The target is a bacterial EAL domain-containing protein.

Target sequence: MRKYLNVYTSEEERLRYAINQGYIVPYYQPLVNGKTGEIYGVEILARWQNSTTPSRSPAEFIPLAERTGLIIPLTRSLMAQVNAQMRPLFSKLPYWFHIGLN

Starting nanobody, numbered sequentially along the chain: QVQLVESGGGMVQPGGSLRLSCAASGFTSKWVFLSWVRRAPGKGPEWVSTILQLFGSTSYADSVKGRFTISRDNAKNTLYLQMNSLKPEDTALYYCTAIDLASIDSSGSGNRYWGQGTQVTVSS

Backbone model:
Amino acid sequence: MRKYLNVYTSEEERLRYAINQGYIVPYYQPLVNGKTGEIYGVEILARWQNSTTPSRSPAEFIPLAERTGLIIPLTRSLMAQVNAQMRPLFSKLPYWFHIGLN
Amino acid sequence: QVQLVESGGGMVQPGGSLRLSCAASGFTSKWVFLSWVRRAPGKGPEWVSTILQLFGSTSYADSVKGRFTISRDNAKNTLYLQMNSLKPEDTALYYCTAIDLASIDSSGSGNRYWGQGTQVTVSS
Repeated sequence: MRKYLNVYTSEEERLRYAINQGYIVPYYQPLVNGKTGEIYGVEILARWQNSTTPSRSPAEFIPLAERTGLIIPLTRSLMAQVNAQMRPLFSKLPYWFHIGLN
Repeated sequence: QVQLVESGGGMVQPGGSLRLSCAASGFTSKWVFLSWVRRAPGKGPEWVSTILQLFGSTSYADSVKGRFTISRDNAKNTLYLQMNSLKPEDTALYYCTAIDLASIDSSGSGNRYWGQGTQVTVSS
């Protein structure tokens, strides 16, 4: 019991720290029409910056964020970063350019 | 201004490897999508892979996933396509293309640029 609690708490604490420090960053996956090569948007995914540890993959930390409620501050942080990074483009992008949050 | 110059094509046997290069310069923005598109004999263009210059995010056509890797050297302004496990159906003229989202107009037809292509031939 205590051993599992410490491991689980440690991963939650690492994720909370990473969110607070801005280490969970947006990854802008290109959305491309496979037939024409036309780019029609980006899908925004979360990535733990400079991490090679398996527990820091989205497949591991997104479910943890959901279980702990950290998904709320994580999403808020990602949206703030996307706004800051894409702001120069917002008035120039065509209305059909898709920006998705995963 | 914007220039795209491909190189590295050639003839290889099935199962072989090649790395294509594209010298890609003259962009004024961080939001540039760089792509490889190929055209096989008697066929229309087929998208292969795309990388977003600023963040290195990638997408691949299903036909090349696991075999091809797109990458970029920021310091050299060079786009690469590492092609492994080549098959005869990969035989095509490979084009480097680019679109700069900061230059795109409301019609979506903005500044799209094409190189002249480099030939890849896979045959025994």

None of these binders has been made or assayed; all structures and binding effects are computed predictions.

What happens when the nanobody takes the mutation L52D in CDR2?

Prediction: Computed binding goes down sharply. Leu52 only grazes the target's Tyr28 and Pro30, yet with aspartate there the nanobody cannot be placed reliably. A likely reason is the cost of burying a charge beside these largely nonpolar rings. The starting design remains the parent, the best design so far and the basis for the next variant.

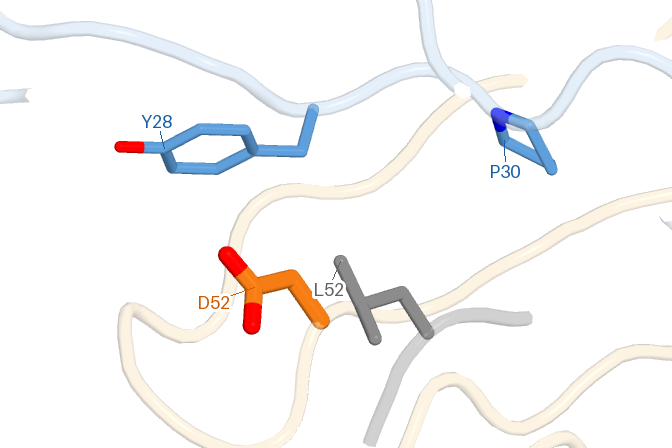
L52D beside the target's Tyr28 and Pro30, with the old side chain in gray, the new one in orange and target residues in blue. In every panel, a dashed line is a polar contact in that particular model; the text goes by what most predictions agree on, which may be fewer bonds.

How does F55T, which replaces a CDR2 aromatic ring with a small polar side chain, compare with the parent?

Prediction: It scores about the same. Phe55 rests against the target's Tyr28 and Gln85, while threonine keeps only Tyr28. Nearby, the binder's Ser59 gains packing against the target's Pro30. The ring appears dispensable, but the mutation is not kept.

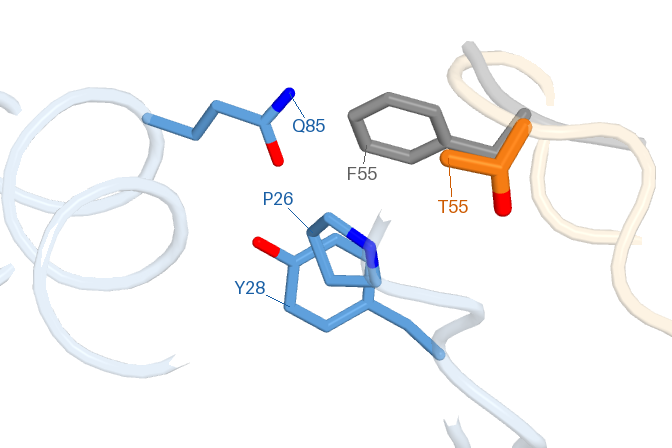
F55T with the target's Pro26, Tyr28 and Gln85.

What is the effect of I99Q in CDR3?

Prediction: The modelled interface improves greatly. Ile99 hardly reaches the target's Ile39, whereas glutamine packs against it and hydrogen-bonds to its backbone. The binder's Trp47 and Arg112 also gain hydrogen bonds to the target backbone, at Gly34 and Thr36 respectively, and Ser59 packs against the target's Pro30. The longer side chain and its amide probably help seat this target loop. This variant becomes the parent.

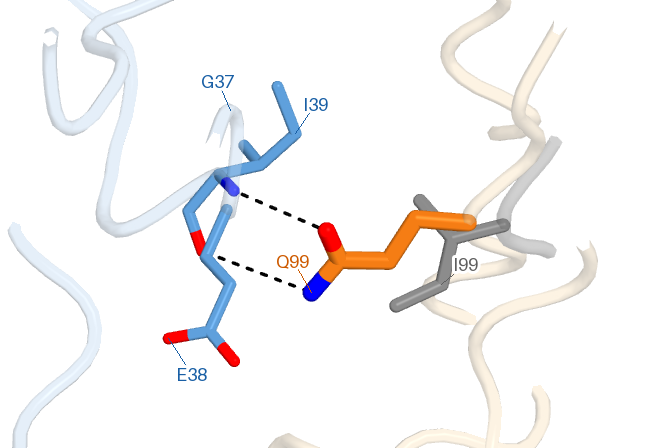
I99Q next to target residues Gly37, Glu38 and Ile39.

With Gln99 in place, how does L101H in CDR3 fare?

Prediction: The variant is a poorer predicted binder and is set aside. Leu101 nestles among the target's Leu89, Leu93 and Phe97. Histidine merely brushes Leu89, Lys92 and Leu93, suggesting that its polar ring suits this hydrophobic patch less well.

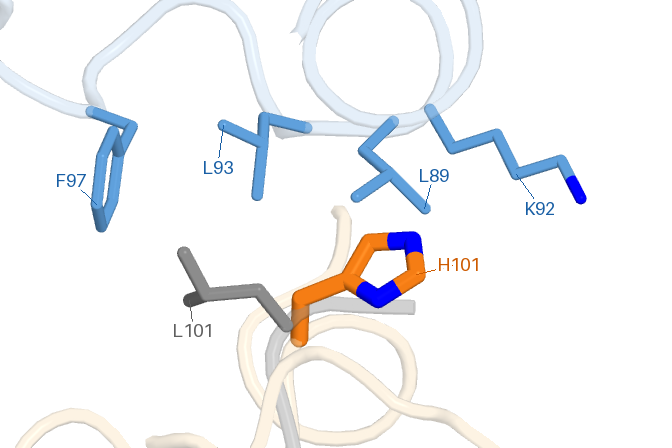
L101H with the target's Leu89, Lys92, Leu93 and Phe97.

What does L52D do in the parent that carries Gln99?

Prediction: It scores far below the parent, which is retained. Leu52 now packs against the target's Tyr28, and aspartate scarcely touches that ring. The binder's Ser57 also loses its Tyr28 packing, while Ser59 and Arg112 lose hydrogen bonds to the target backbone at Pro30 and Gly37. A charge here seems to disturb more than its immediate surroundings.

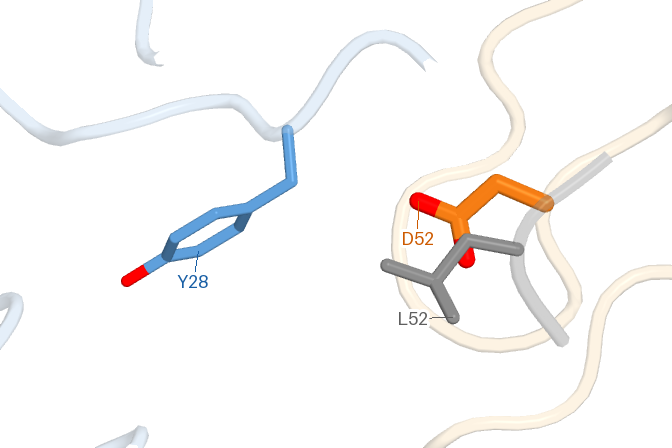
L52D alongside the target's Tyr28.

What follows from combining L52R and S57D in CDR2 with S109E in CDR3?

Prediction: The modelled interface deteriorates severely, and the variant is dropped. In the parent, Leu52 and Ser57 lie against the target's Tyr28, with Ser57 also bonding to its backbone and contacting neighbouring Tyr27. The binder's Ser109 just skims the target's Glu38. With the three charges added, no dependable binding arrangement emerges. Charge near Tyr28 is a plausible cause, but the mutations cannot be judged separately.

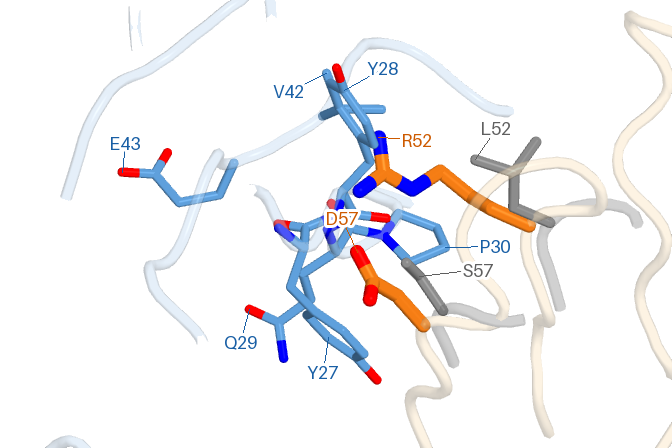
S57D and L52R, laid onto the parent's pose, with the target's Tyr27, Tyr28, Gln29, Pro30, Val42 and Glu43.

How does the design respond to W31G in CDR1?

Prediction: The mutation is expected to reduce affinity, so Trp31 stays. Its broad ring spans the target's Tyr28, Met86 and Leu89, whereas glycine retains only a faint contact with Leu89. The binder's Leu52 also comes away from Tyr28. Its Phe55 picks up the target's Met86, apparently too little to replace the lost packing.

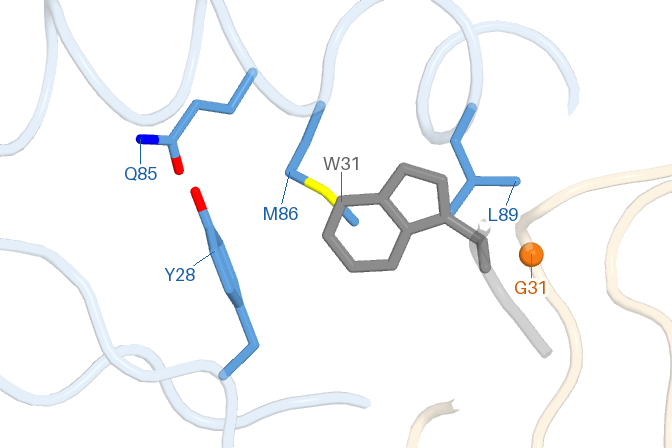
W31G with target residues Tyr28, Gln85, Met86 and Leu89.

What if S57F in CDR2 is introduced together with L101W and A102H in CDR3?

Prediction: Computed binding goes down steeply, and none of the three is kept. The parent's Ser57 fits against the target's Tyr27 and Tyr28, its Leu101 occupies the hydrophobic patch, and its Ala102 lightly touches the target's Leu89 and Lys92. Each replacement is larger, so crowding is possible, but the variant's placement is too uncertain to identify new contacts or a culprit.

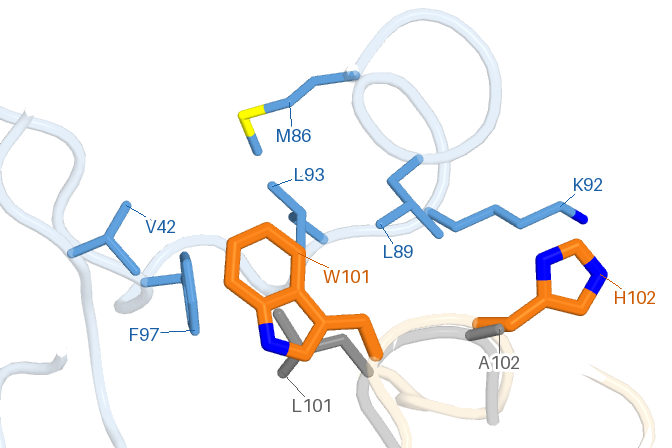
L101W and A102H with the target's Val42, Met86, Leu89, Lys92, Leu93 and Phe97.

What comes of S57T, which adds a methyl group in CDR2?

Prediction: The variant scores below the parent and is discarded. Like serine, threonine packs against the target's Tyr28 and bonds to its backbone, but it exchanges Tyr27 for Gln29 as a packing partner. The binder's Thr58 and Ser59 lose their hydrogen bonds to the target's Tyr27 and Pro30, although the backbone of Ala102 gains one to the target's Lys92. The branched side chain may push this stretch of CDR2 out of alignment.

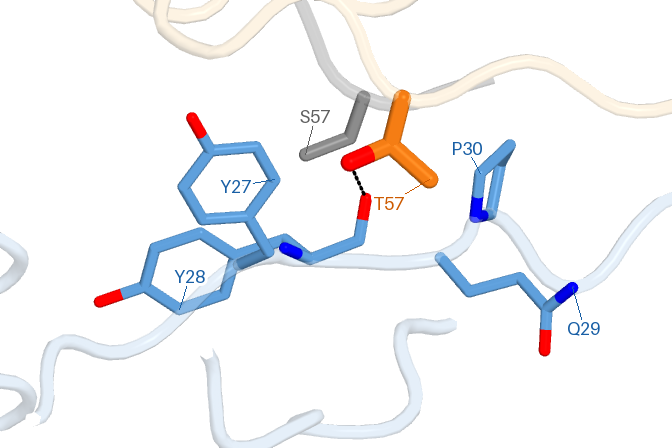
S57T beside the target's Tyr27, Tyr28, Gln29 and Pro30.

How do F55N and S57G in CDR2 perform together with D105G in CDR3?

Prediction: Computed binding goes up. Asn55 trades phenylalanine's packing against the target's Tyr28 and Gln85 for a hydrogen bond to the backbone of Pro26. Gly57 gives up serine's packing and hydrogen bond, only skimming the target's Tyr27, Tyr28 and Pro30. Position 105 stays peripheral, brushing the target's Lys92 and Pro94 instead of Pro94 and Trp96. Meanwhile, the binder's Trp31 and Leu54 settle against the target's Gln85 and Tyr28 respectively. Smaller residues may let CDR2 fit better, though no single mutation can be credited. All three pass into the new parent.

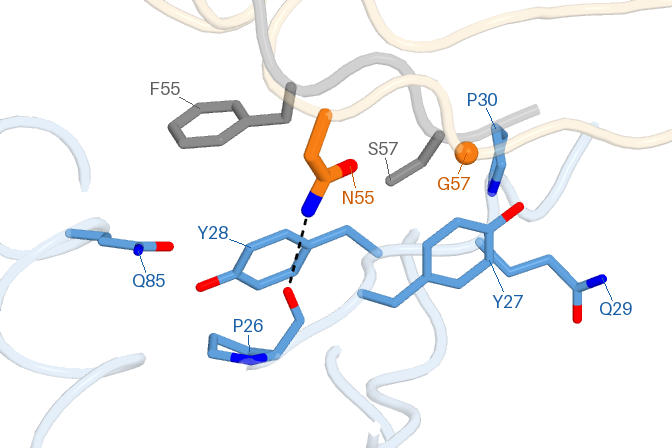
S57G and F55N with the target's Pro26, Tyr27, Tyr28, Gln29, Pro30 and Gln85.

Where does I104L, a change of side-chain branching in CDR3, leave the design?

Prediction: Computed binding is essentially unchanged. Isoleucine lies against the target's Pro94 and Trp96, and leucine against Pro94 and Phe97. The binder's Arg112 loses its hydrogen bond to the target's Thr36 and its packing against Gly37. Either hydrophobic isomer seems acceptable, and the parent keeps Ile104.

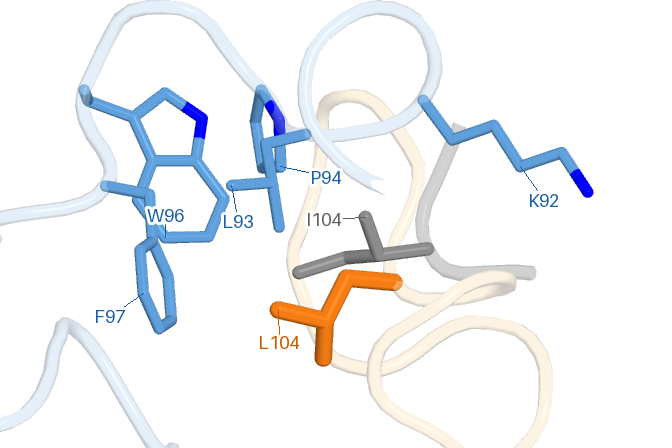
I104L with target residues Lys92, Leu93, Pro94, Trp96 and Phe97.

What is the result of L52H in CDR2?

Prediction: The modelled interface deteriorates, so leucine is retained. Histidine still packs against the target's Tyr28, but the binder's Leu54 loses its hold on that ring, and Leu101 separates from the target's Leu93. Reaching Tyr28 is apparently insufficient; leucine's shape and nonpolar character may also support the surrounding fit.

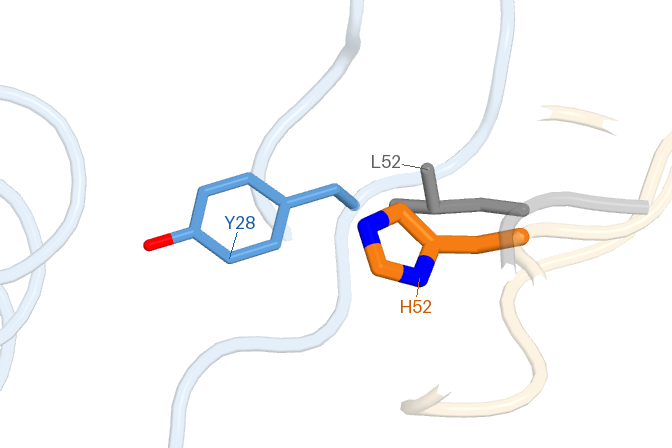
L52H next to the target's Tyr28.

How does R112Q, which replaces a charged CDR3 side chain with a neutral amide, affect the design?

Prediction: It is expected to enhance affinity and is carried forward. Arg112 bonds to the backbone of the target's Thr36, packs against Gly37 and Glu38, and forms a salt bridge with Glu38. Glutamine makes no lasting target contact, and the binder's Thr50 also loses packing against the target's Val32. These losses do not explain the improvement.

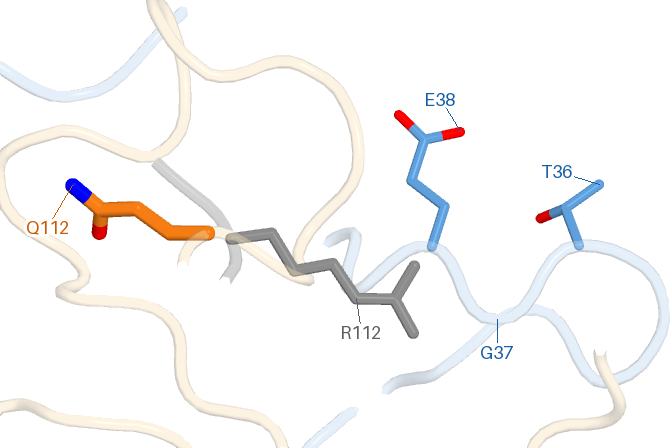
R112Q with the target's Thr36, Gly37 and Glu38.

In the parent carrying Gln112, what does G57T do in CDR2?

Prediction: The variant is a much poorer predicted binder, and Gly57 stays. Threonine turns glycine's light contacts into packing against the target's Tyr27 and Tyr28. The binder's Gln99 regains its packing and hydrogen bond with the target's Ile39, which this parent lacks, and Gln112 bonds to the target's Thr36. However, the binder's Thr58 and Ser59 lose hydrogen bonds to the target's Gln29 and Pro30, and Ile104 leaves the target's Ile39. As with S57T, disrupting the neighbouring bonds probably outweighs the added contacts.

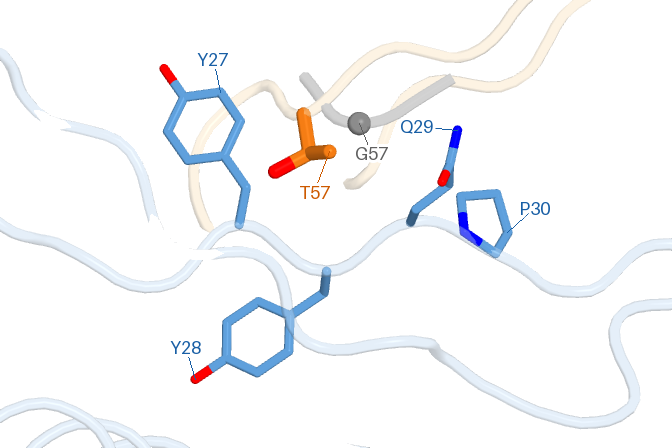
G57T alongside target residues Tyr27, Tyr28, Gln29 and Pro30.

What happens when S106P places a proline in CDR3?

Prediction: Computed binding goes down, leaving the parent in place. Ser106 has no persistent target contact, and proline only grazes the target's Pro94 and Trp96. The binder's Ile104 loses packing against the target's Ile39, Trp96 and Phe97, although Trp47 and Gln99 gain hydrogen bonds to the target's Gly34 and Ile39. Proline restricts the backbone and may reshape the loop that presents Ile104.

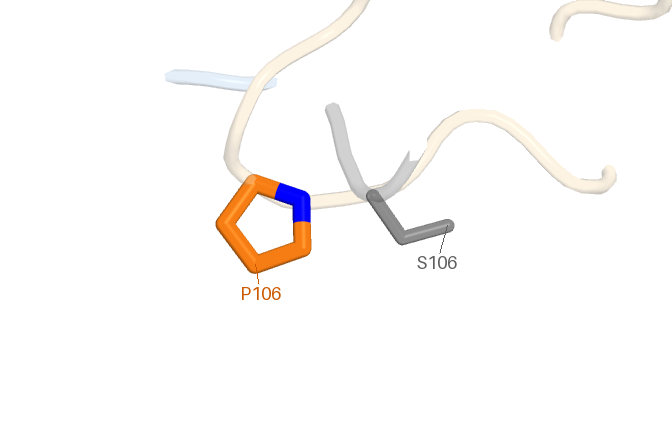
S106P, with no target residue near enough to be drawn.

How does S59G in CDR2 compare with the parent?

Prediction: It scores far below and is not adopted. Serine hydrogen-bonds to the backbone of the target's Pro30; glycine, lacking the hydroxyl, hardly touches that residue. The binder's Ile104 also loses the target's Ile39 and Phe97. New contacts from the binder's Trp47, Thr50 and Thr58 do not compensate, which suggests that Ser59 helps hold the partners in register.

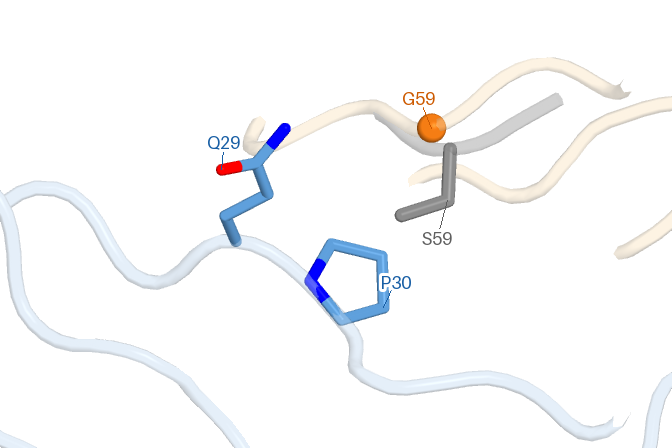
S59G beside the target's Gln29 and Pro30.

What is the combined effect of L52S and L54V in CDR2 and G110K in CDR3?

Prediction: Together they are expected to reduce affinity greatly, and the parent stands. Both leucines press against the target's Tyr28, whereas Ser52 scarcely reaches it and Val54 has no stable contact. Gly110 brushes the target's Ile39, but lysine finds no lasting partner. The binder's Leu101 also loses the target's Leu93, while the binder's Trp47 and Gln99 gain contacts. Lost packing around Tyr28 is a reasonable explanation, although no mutation is isolated.

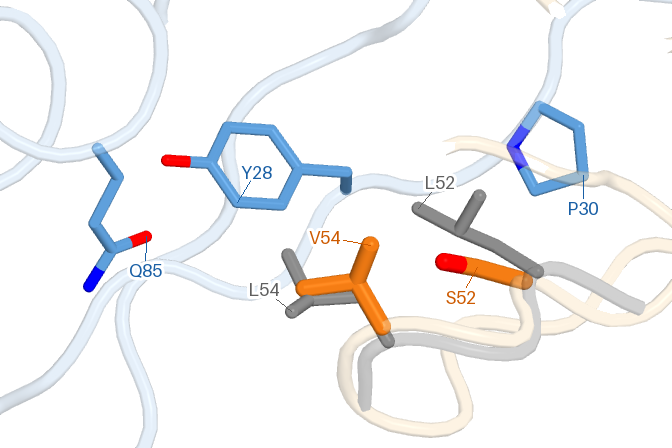
L52S and L54V with the target's Tyr28, Pro30 and Gln85.

What does an aromatic ring do in CDR3 when introduced by S109F?

Prediction: The modelled interface deteriorates sharply, and the mutation is dropped. Ser109 lightly touches the target's Gly37 and Glu38, while phenylalanine packs against the target's Trp96. The binder's Ile104 loses the target's Trp96 and Ile39, and Leu101 loses the target's Leu93. The new ring may compete with Ile104 and displace existing CDR3 packing.

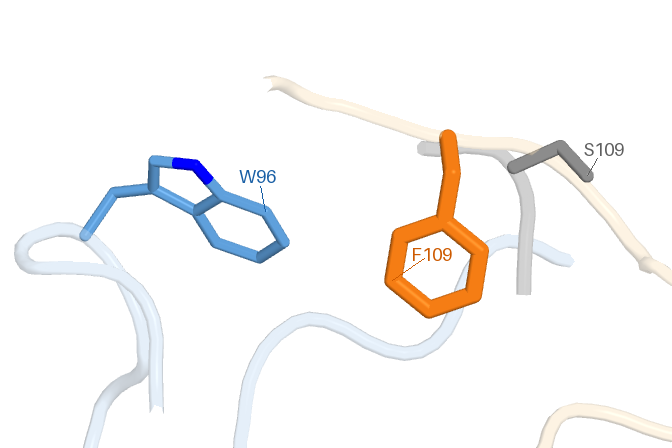
S109F with the target's Trp96.

The best design overall carries F55N, S57G, I99Q, D105G and R112Q. It is a far better predicted binder than the starting nanobody, and its interface is modelled with confidence.

Final sequence: QVQLVESGGGMVQPGGSLRLSCAASGFTSKWVFLSWVRRAPGKGPEWVSTILQLNGGTSYADSVKGRFTISRDNAKNTLYLQMNSLKPEDTALYYCTAQDLASIGSSGSGNQYWGQGTQVTVSS

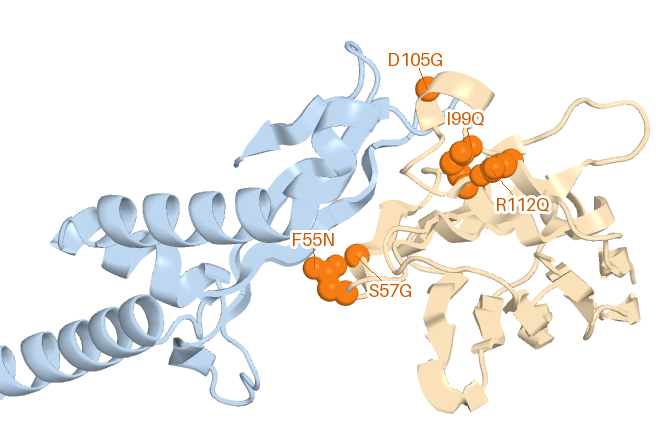
The whole final complex, with the target in pale blue, the binder in pale orange and side chains that differ from the start as orange spheres.

Against this target, the predictions favor hydrophobic packing in two areas. Around the target's Tyr28, they favor leucines at binder positions 52 and 54, plus the broad ring of Trp31, which also reaches the target's Gln85, Met86 and Leu89. On the target patch formed by Leu89, Leu93, Pro94, Trp96 and Phe97, they favor aliphatic side chains: leucine at binder position 101, and isoleucine or leucine at 104. The binder's Phe33, Trp47 and Thr50 add packing between the target's Pro30 and Val42, though these positions were never varied.

The favored polar contacts largely involve the target's backbone. The binder's Ser59 bonds to the target's Pro30, and Asn55 to the target's Pro26, although Asn55, Gly57 and Gly105 are supported only as a group. Glutamine at binder position 99 brings a large predicted gain, even though its hydrogen bond does not persist in the final model. At 112, glutamine is preferred to arginine despite the lost salt bridge.

The predictions argue against charged or polar residues at binder position 52, threonine at 57, glycine at 31 or 59, and histidine at 101. They also disfavor proline at 106 and phenylalanine at 109, both of which cost Ile104 part of its packing. Any added contact has to be weighed against those it displaces.